Client: My target is cystatin Hv-CPI6 from Cucumis: MGRAEPIKDVNDSEVKFAAGQAVKIHNDQKHDTLVFIRVVNGLKQEVDTAKLYSLLIEATNGDGTHWGYIAKIKLWPKAPSHYDPYSHTFELISWEDPLKFWN

My starting antibody Fv is: VH: EVQLVESGGGLVQPGGSLRLSCVASGFTFSSYAMNWVRQAPGKGLEWLSYISSSGSSIYYADSVKGRFTISRDNAKNSMYLQMNSLRAEDTAVYYCVRELDPDEIDEITNAFGSWGQGTLVTVSS VL: DIVMTQSPLSLPVTPGEPASISCRSSQSLLQVGVTFLDWYLQKPGQSPQLLIYLASKRASGVPDRFSGSGSGTDFTLKISRVEAEDVGVYYCMQSLDDPTFGQGTRLEIK

Here is the predicted structure of the unmutated complex.
């Protein structure tokens, strides 16, 4: 397990992709309809051959109110294949109920 | 039992070099990030360097950047600190430090859970 | 660097009495529900040992008389009843960024 470090650029493409996948997996698992807005801040860690992102995610269900969700999502690269040479494997580790989030 | 044993300290002249070693046992060394921390005689604690479990991420305090090099050999359960261009202010006890082992993803912490006994480096004419 | 400021720097106490040590950080140590503030004790002639992590969690083997509190920038370590074995120097440390320590608080028996 590596040191938990602040994510310096929350707009980094891998960070946004991980956050989007966390929202998607949450929606599928809980039959929810959240829309990802942005990553507010987060931590990253090395865990064996994977990365663990702990993200504060801003999202909405379309009612004009934005909520902050804390998600832990683990990702690691899959071995490239002829069918999917650039894919990642994602596992949503935890999803916490929202914090009231300004506007 | 987690054990961290530092060695390689001693007396060295200003401008000289020294290599510290830390041998680990009682845990899976290759799974843990490691740190060096020092303490000048009668003074407080100063973090010096970090190395990730694979060695792919390395950080240094500004006070030692460019002069000290951290490395590890996971096959030998060992971490090293190569110290070059030593100065009188580098005189200190040097500690090998392992981060706390939280259950994998339940608690996120960077706390220093295990410390070696330290090895004394004296830089003097 | 995040600056850590401890007070008092010297703390003489009578055994059996409570003690309290303050630590302040130059910026918030709270991120995604995690507070990166830890406390260490260095007993005379020994290496530092972890007392408290995540501002308030006791490390393994640490007696219940030690407690930590605070979030954000202001933190406190309390000892409900000081014992002779508690003598030493107490350090707070932030680990949100490159780790930095407070100056230390020397706890001594009067």
């Amino acid at each position: 397990m590596g040191r938990a470090e602040p994510i310096k650029d929350v707009n980094d493409s891998e960070v946004k992709f991980a956050a989007g996948q966390a929202v998607k997996i949450h929606n599928d698992q809980k039959h929810d309809t959240l829309v990802f807005i942005r990553v507010v801040n987060g931590l990253k860690q090395e865990v064996d051959t994977a990365k663990l992102y702990s993200l504060l995610i801003e999202a909405t269900n379309g009612d004009g109110t934005h909520w902050g969700y804390i998600a832990k999502i683990k990702l690691w690269p899959k071995a490239p294949s002829h069918y999917d040479p650039y894919s990642h494997t994602f596992e949503l580790i935890s999803w916490e109920d929202p914090l009231k989030f300004w506007n | 039992e987690v054990q961290l044993v530092e060695s390689g300290g001693g007396l060295v002249q200003p401008g000289g070099s020294l290599r510290l070693s830390c041998v680990a046992s009682g845990f899976t060394f290759s799974s843990y990030a490691m740190n060096w921390v020092r303490q000048a005689p009668g003074k407080g604690l100063e973090w010096l360097s970090y190395i990730s479990s694979s060695g792919s991420s390395i950080y240094y305090a500004d006070s030692v950047k460019g002069r000290f090099t951290i490395s590890r050999d996971n096959a030998k359960n060992s971490m090293y600190l190569q110290m070059n261009s030593l100065r009188a202010e580098d005189t200190a006890v040097y500690y090998c430090v392992r981060e706390l082992d939280p259950d994998e993803i339940d608690e996120i912490t960077n706390a220093f859970g295990s410390w070696g006994q330290g090895t004394l480096v004296t830089v003097s004419s | 660097d995040i600056v850590m400021t401890q007070s008092p720097l010297s703390l003489p106490v009578t055994p059996g009495e409570p003690a309290s040590i303050s630590c302040r950080s130059s910026q918030s140590l709270l991120q995604v529900g995690v507070t990166f503030l830890d406390w260490y004790l260095q007993k005379p002639g020994q290496s530092p040992q972890l007392l408290i992590y995540l501002a308030s969690k006791r490390a393994s083997g640490v007696p219940d008389r030690f407690s930590g509190s605070g979030s954000g920038t202001d933190f406190t370590l309390k000892i409900s009843r000081v014992e002779a074995e508690d003598v030493g120097v107490y350090y707070c440390m932030q680990s949100l960024d490159d780790p930095t320590f407070g100056q230390g608080t020397r706890l001594e028996i009067k």

Where do they meet?

Consultant: At the target's N-terminal loop, M1 to P6, and the strands around L43. All structures and binding outcomes here are computed predictions, not experimental measurements. Numbering is sequential along each chain. Antibody residues carry HC or LC for heavy or light chain; unprefixed residues are the target's. Each mutant is built on and compared with the reference, the best design so far.

Client: What about HC S56Y with HC I105M? The serine hydrogen-bonds to E46; the isoleucine has no steady contact.

Consultant: The prediction comes out about level, so the reference stays. Neither new residue holds a contact, suggesting the E46 bond is dispensable.

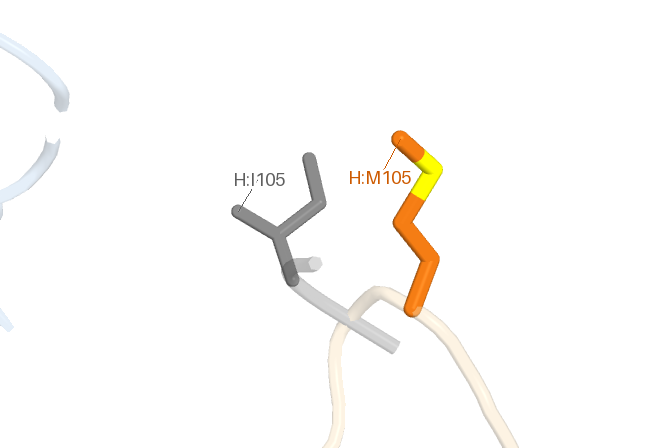
HC I105M, with the old binder laid onto the new pose, shows the old side chain gray and the new orange; target residues, otherwise blue, are too distant to draw. Dashes in these pictures mark polar contacts in a single prediction; the description keeps to bonds found in a majority of the models.

Client: HC Y59R with LC F36W? The tyrosine lies against R3 and E5, hydrogen-bonding to E5; the phenylalanine touches A4 and L43.

Consultant: This mutant comes out far behind in the prediction, with no reliable pose. Arginine may repel R3, or tryptophan may crowd its neighbours.

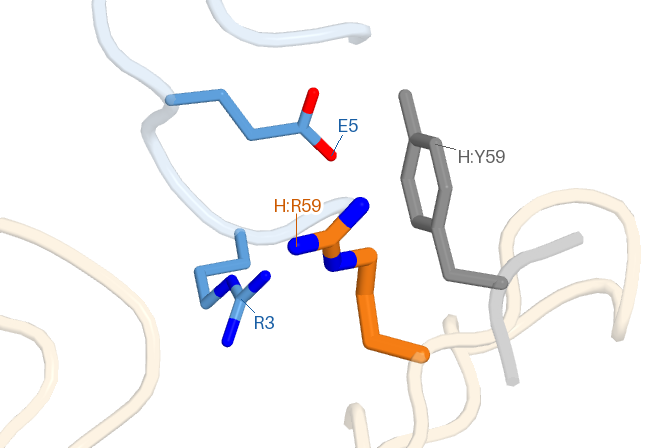
HC Y59R beside target R3 and E5.

Client: LC V32P with LC F36Y? The valine nestles among N41, L43, S54, L55 and L56; the phenylalanine meets A4 and L43.

Consultant: The prediction puts it far behind. Its placement is uncertain; proline could distort the loop, or the added hydroxyl could suit the nonpolar patch poorly.

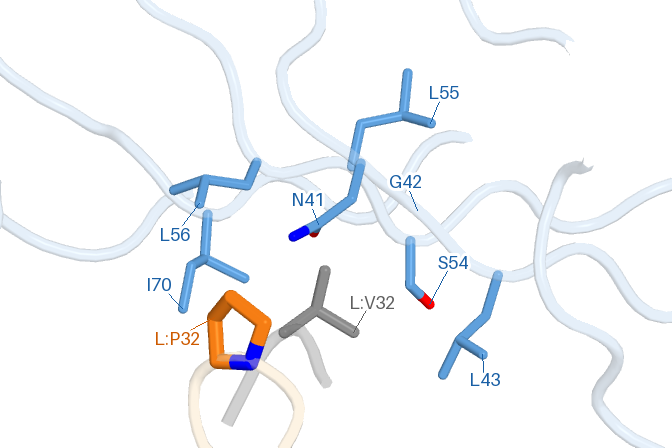
LC V32P, laid onto the earlier pose, near target N41, L43 and S54 to L56.

Client: HC S31L with HC N110Q? The serine makes a backbone hydrogen bond with M1; the asparagine touches R3 and A4, bonding to A4's backbone.

Consultant: It comes out behind in the prediction, without a dependable pose. Glutamine may be too long for the A4 bond, though leucine could also be responsible.

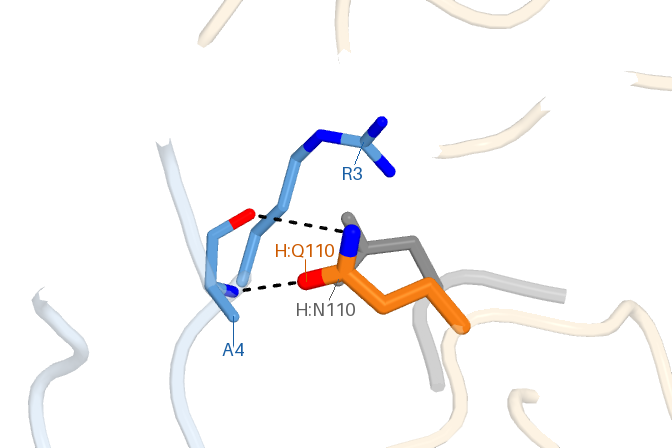
HC N110Q beside target R3 and A4.

Client: And HC S56A alone, at the serine bonded to E46?

Consultant: Predicted binding is about unchanged. The bond disappears, again apparently at little cost.

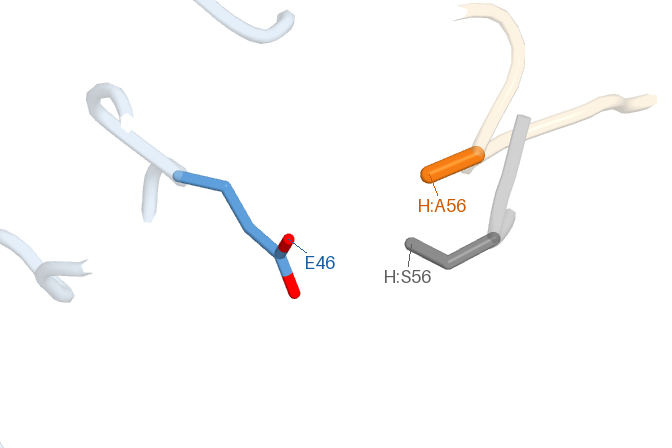
HC S56A near target E46.

Client: HC D106N with LC Q31M? The aspartate grazes K72; the glutamine rests against N41 and L43.

Consultant: This pair comes out far ahead in the prediction and becomes the reference. LC M31 contacts P6, G42 and L43, while HC N106 brushes K72 and I93. Methionine plausibly suits that nonpolar surface better than an amide, but neither mutation can be credited alone.

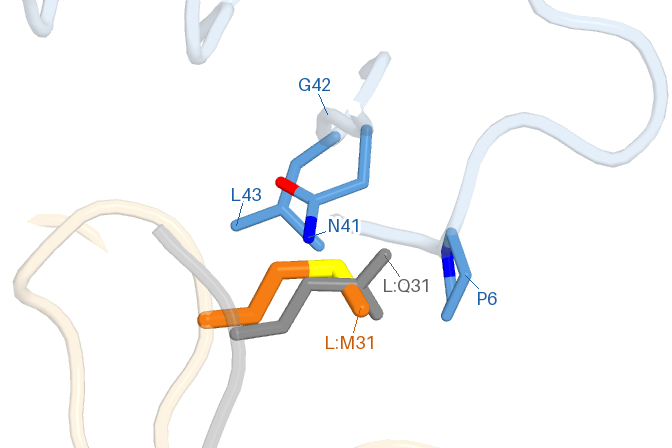
LC Q31M among target P6, N41, G42 and L43.

Client: HC Y32F with HC Y59F? The first tyrosine has no steady contact; the second touches R3 and hydrogen-bonds to E5.

Consultant: In the prediction, it falls behind. HC F32 remains unengaged, and HC F59 keeps R3 but loses E5. Elsewhere, HC S56 bonds to E46 and HC P102 meets M1. Losing the hydroxyl that reaches E5 is one possible cost.

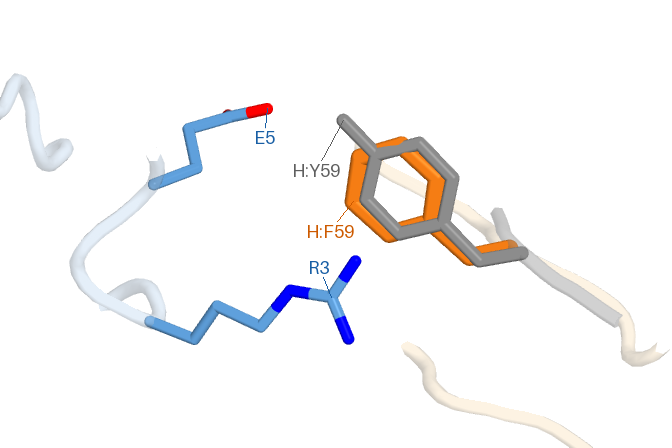
HC Y59F beside target R3 and E5.

Client: HC S56D? In this reference, that serine has no lasting contact.

Consultant: The two are roughly tied in the prediction. Aspartate finds no partner either, so this position seems tolerant.

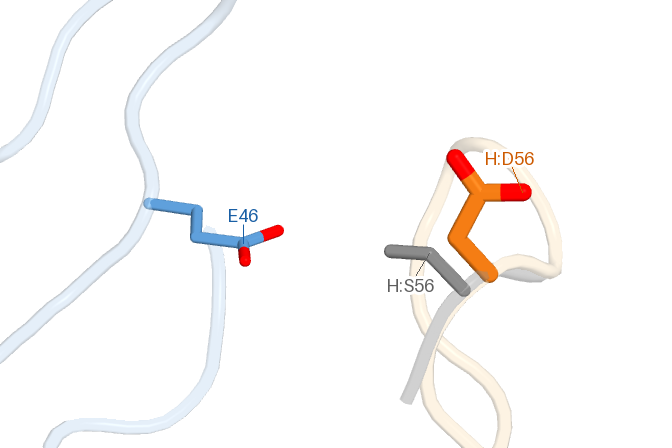
HC S56D near target E46.

Client: HC N110W with LC V32Y? The asparagine touches R3 and bonds to A4's backbone; the valine contacts L43 and S54 to L56.

Consultant: That lands far behind in the prediction. No trustworthy pose emerges, perhaps because large rings overfill one or both snug positions.

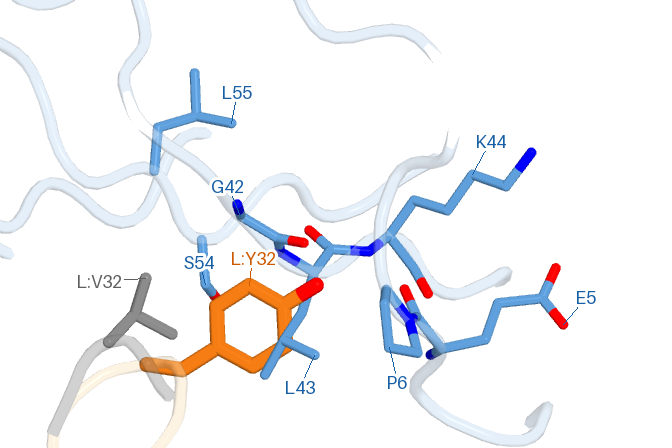
LC V32Y, laid onto the earlier pose, near target P6, L43, S54 and L55.

Client: What if HC N110W, at that same R3 and A4 contact, accompanies HC A33W, where alanine only skims M1?

Consultant: It too comes out far behind in the prediction, its pose unresolved. Every mutant enlarging HC N110 trails, suggesting limited room, although each carries another mutation.

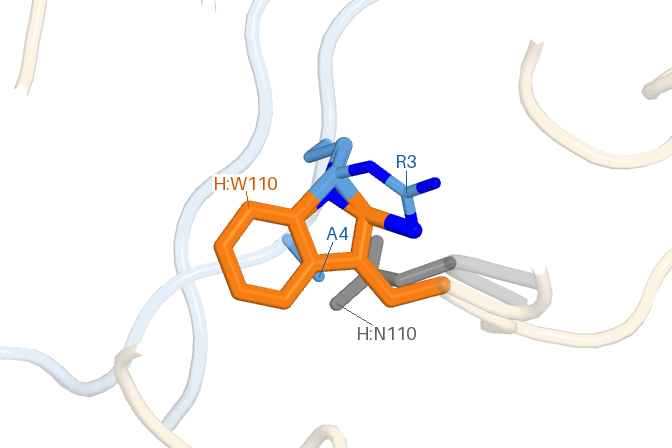
HC N110W beside target R3 and A4.

Client: HC S54D? That serine holds no steady contact.

Consultant: It comes out ahead in the prediction and is the new reference. The aspartate has no stable partner, but the pose shifts: HC S31 hydrogen-bonds to D48 and HC S53 gains a backbone bond with M1, while LC M31 leaves G42 and LC L96 leaves P6. The effect looks indirect; the mutated residue's contacts don't explain it.

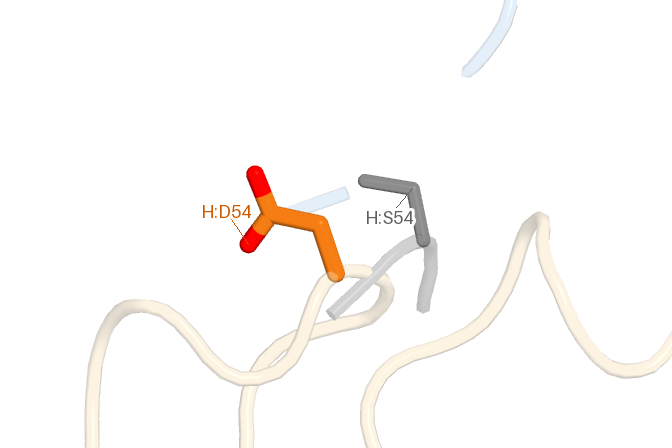
HC S54D, with no target residue near enough to draw.

Client: HC Y59K? The tyrosine now just leans on R3.

Consultant: The prediction places it behind. Lysine forms a salt bridge with E5, but the pose moves. LC L96 and LC P99 gain P6 and R3 respectively, while HC S31 loses D48 and HC P102 loses Q45. The charge pair apparently cannot offset the lost ring and the rearrangement.

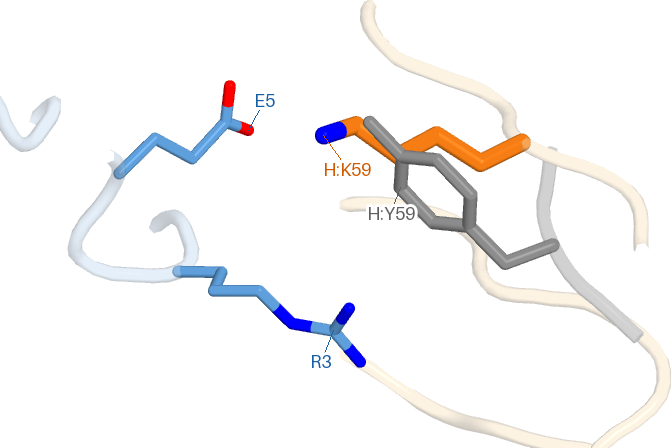
HC Y59K beside target R3 and E5.

Client: LC F36Y with LC D98I? The phenylalanine covers A4 and L43; the aspartate forms a salt bridge with R3.

Consultant: This one comes out far behind in the prediction. LC Y36 retains both contacts, but LC I98 holds none, and HC D103 loses its bond to T49. New backbone bonds to R3 and a bridge from HC E107 to K72 don't compensate. Removing R3's charge partner is a likely cost, though both mutants containing LC F36Y fare badly.

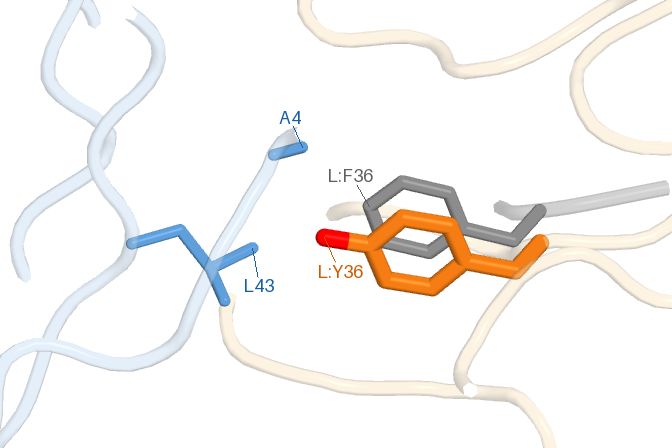
LC F36Y beside target A4 and L43.

Client: HC S53H with HC D103G? The serine touches and hydrogen-bonds to M1; the aspartate touches V47, bonds to T49 and pairs with K74's charge.

Consultant: It comes out about even in the prediction and isn't kept. Histidine preserves the M1 contacts except the backbone-to-backbone bond; glycine offers only a backbone bond to K74. The lost contacts may matter little, or the mutations may offset each other.

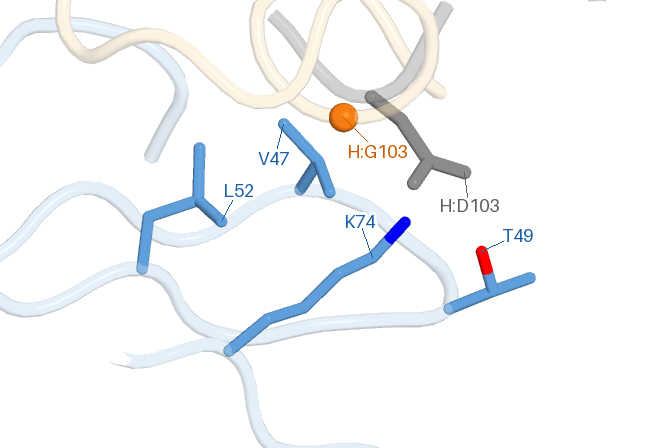
HC D103G among target V47, T49, L52 and K74.

Client: HC P102S with HC N110D? The proline touches M1, Q45 and V47; the asparagine touches R3 and A4, bonding to Q45 and A4's backbone.

Consultant: The pair comes out ahead in the prediction and is kept. HC S102 trades packing for a hydrogen bond to Q45. HC D110 retains both bonds and the R3 contact. Elsewhere, LC V32 regains N41, and HC D103 approaches the like-charged D48. Aspartate may help by adding negative charge near R3 without bulk, but serine could contribute too.

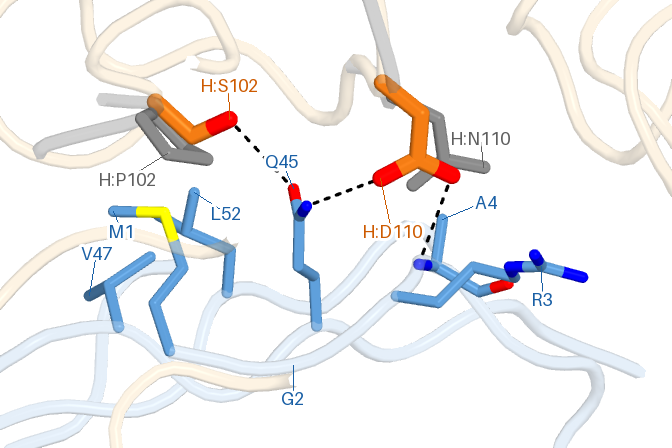
HC N110D and HC P102S with target M1 to A4, Q45, V47 and L52.

Client: Which design is best overall?

Consultant: That reference, far ahead of the start in the prediction. It carries HC S54D, HC P102S, HC D106N, HC N110D and LC Q31M: VH: EVQLVESGGGLVQPGGSLRLSCVASGFTFSSYAMNWVRQAPGKGLEWLSYISSDGSSIYYADSVKGRFTISRDNAKNSMYLQMNSLRAEDTAVYYCVRELDSDEINEITDAFGSWGQGTLVTVSS VL: DIVMTQSPLSLPVTPGEPASISCRSSQSLLMVGVTFLDWYLQKPGQSPQLLIYLASKRASGVPDRFSGSGSGTDFTLKISRVEAEDVGVYYCMQSLDDPTFGQGTRLEIK

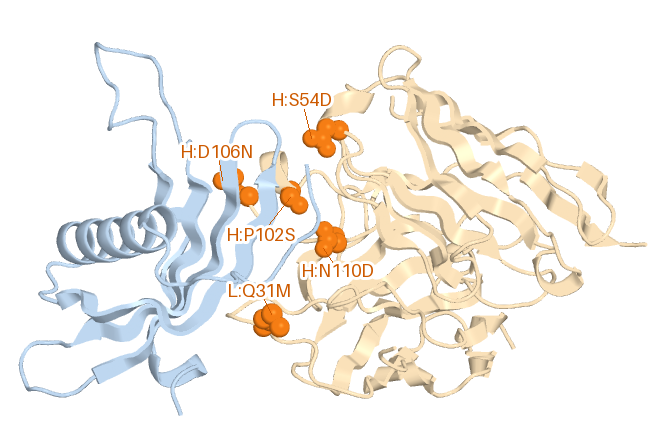
The final complex, with the target pale blue, the binder pale orange and mutated side chains as orange spheres.

Client: What does this target want from a binder?

Consultant: Around R3, the predictions favor tyrosines and compact acids: HC Y50, HC Y59, HC D110 and LC D98. Around L43, they favor nonpolar side chains: LC M31, LC V32, LC V34, LC F36 and HC I108. Small polar residues supply hydrogen bonds, HC S53 to M1, HC S31 to D48 and HC S102 to Q45, while HC D103 and HC N106 meet K74. HC D54 seems to help indirectly, and HC position 56 tolerates variety. Though mostly based on paired mutations, the predictions argue against enlarging HC position 110, replacing HC Y59, disturbing LC V32 or LC F36, or removing the charge of LC D98.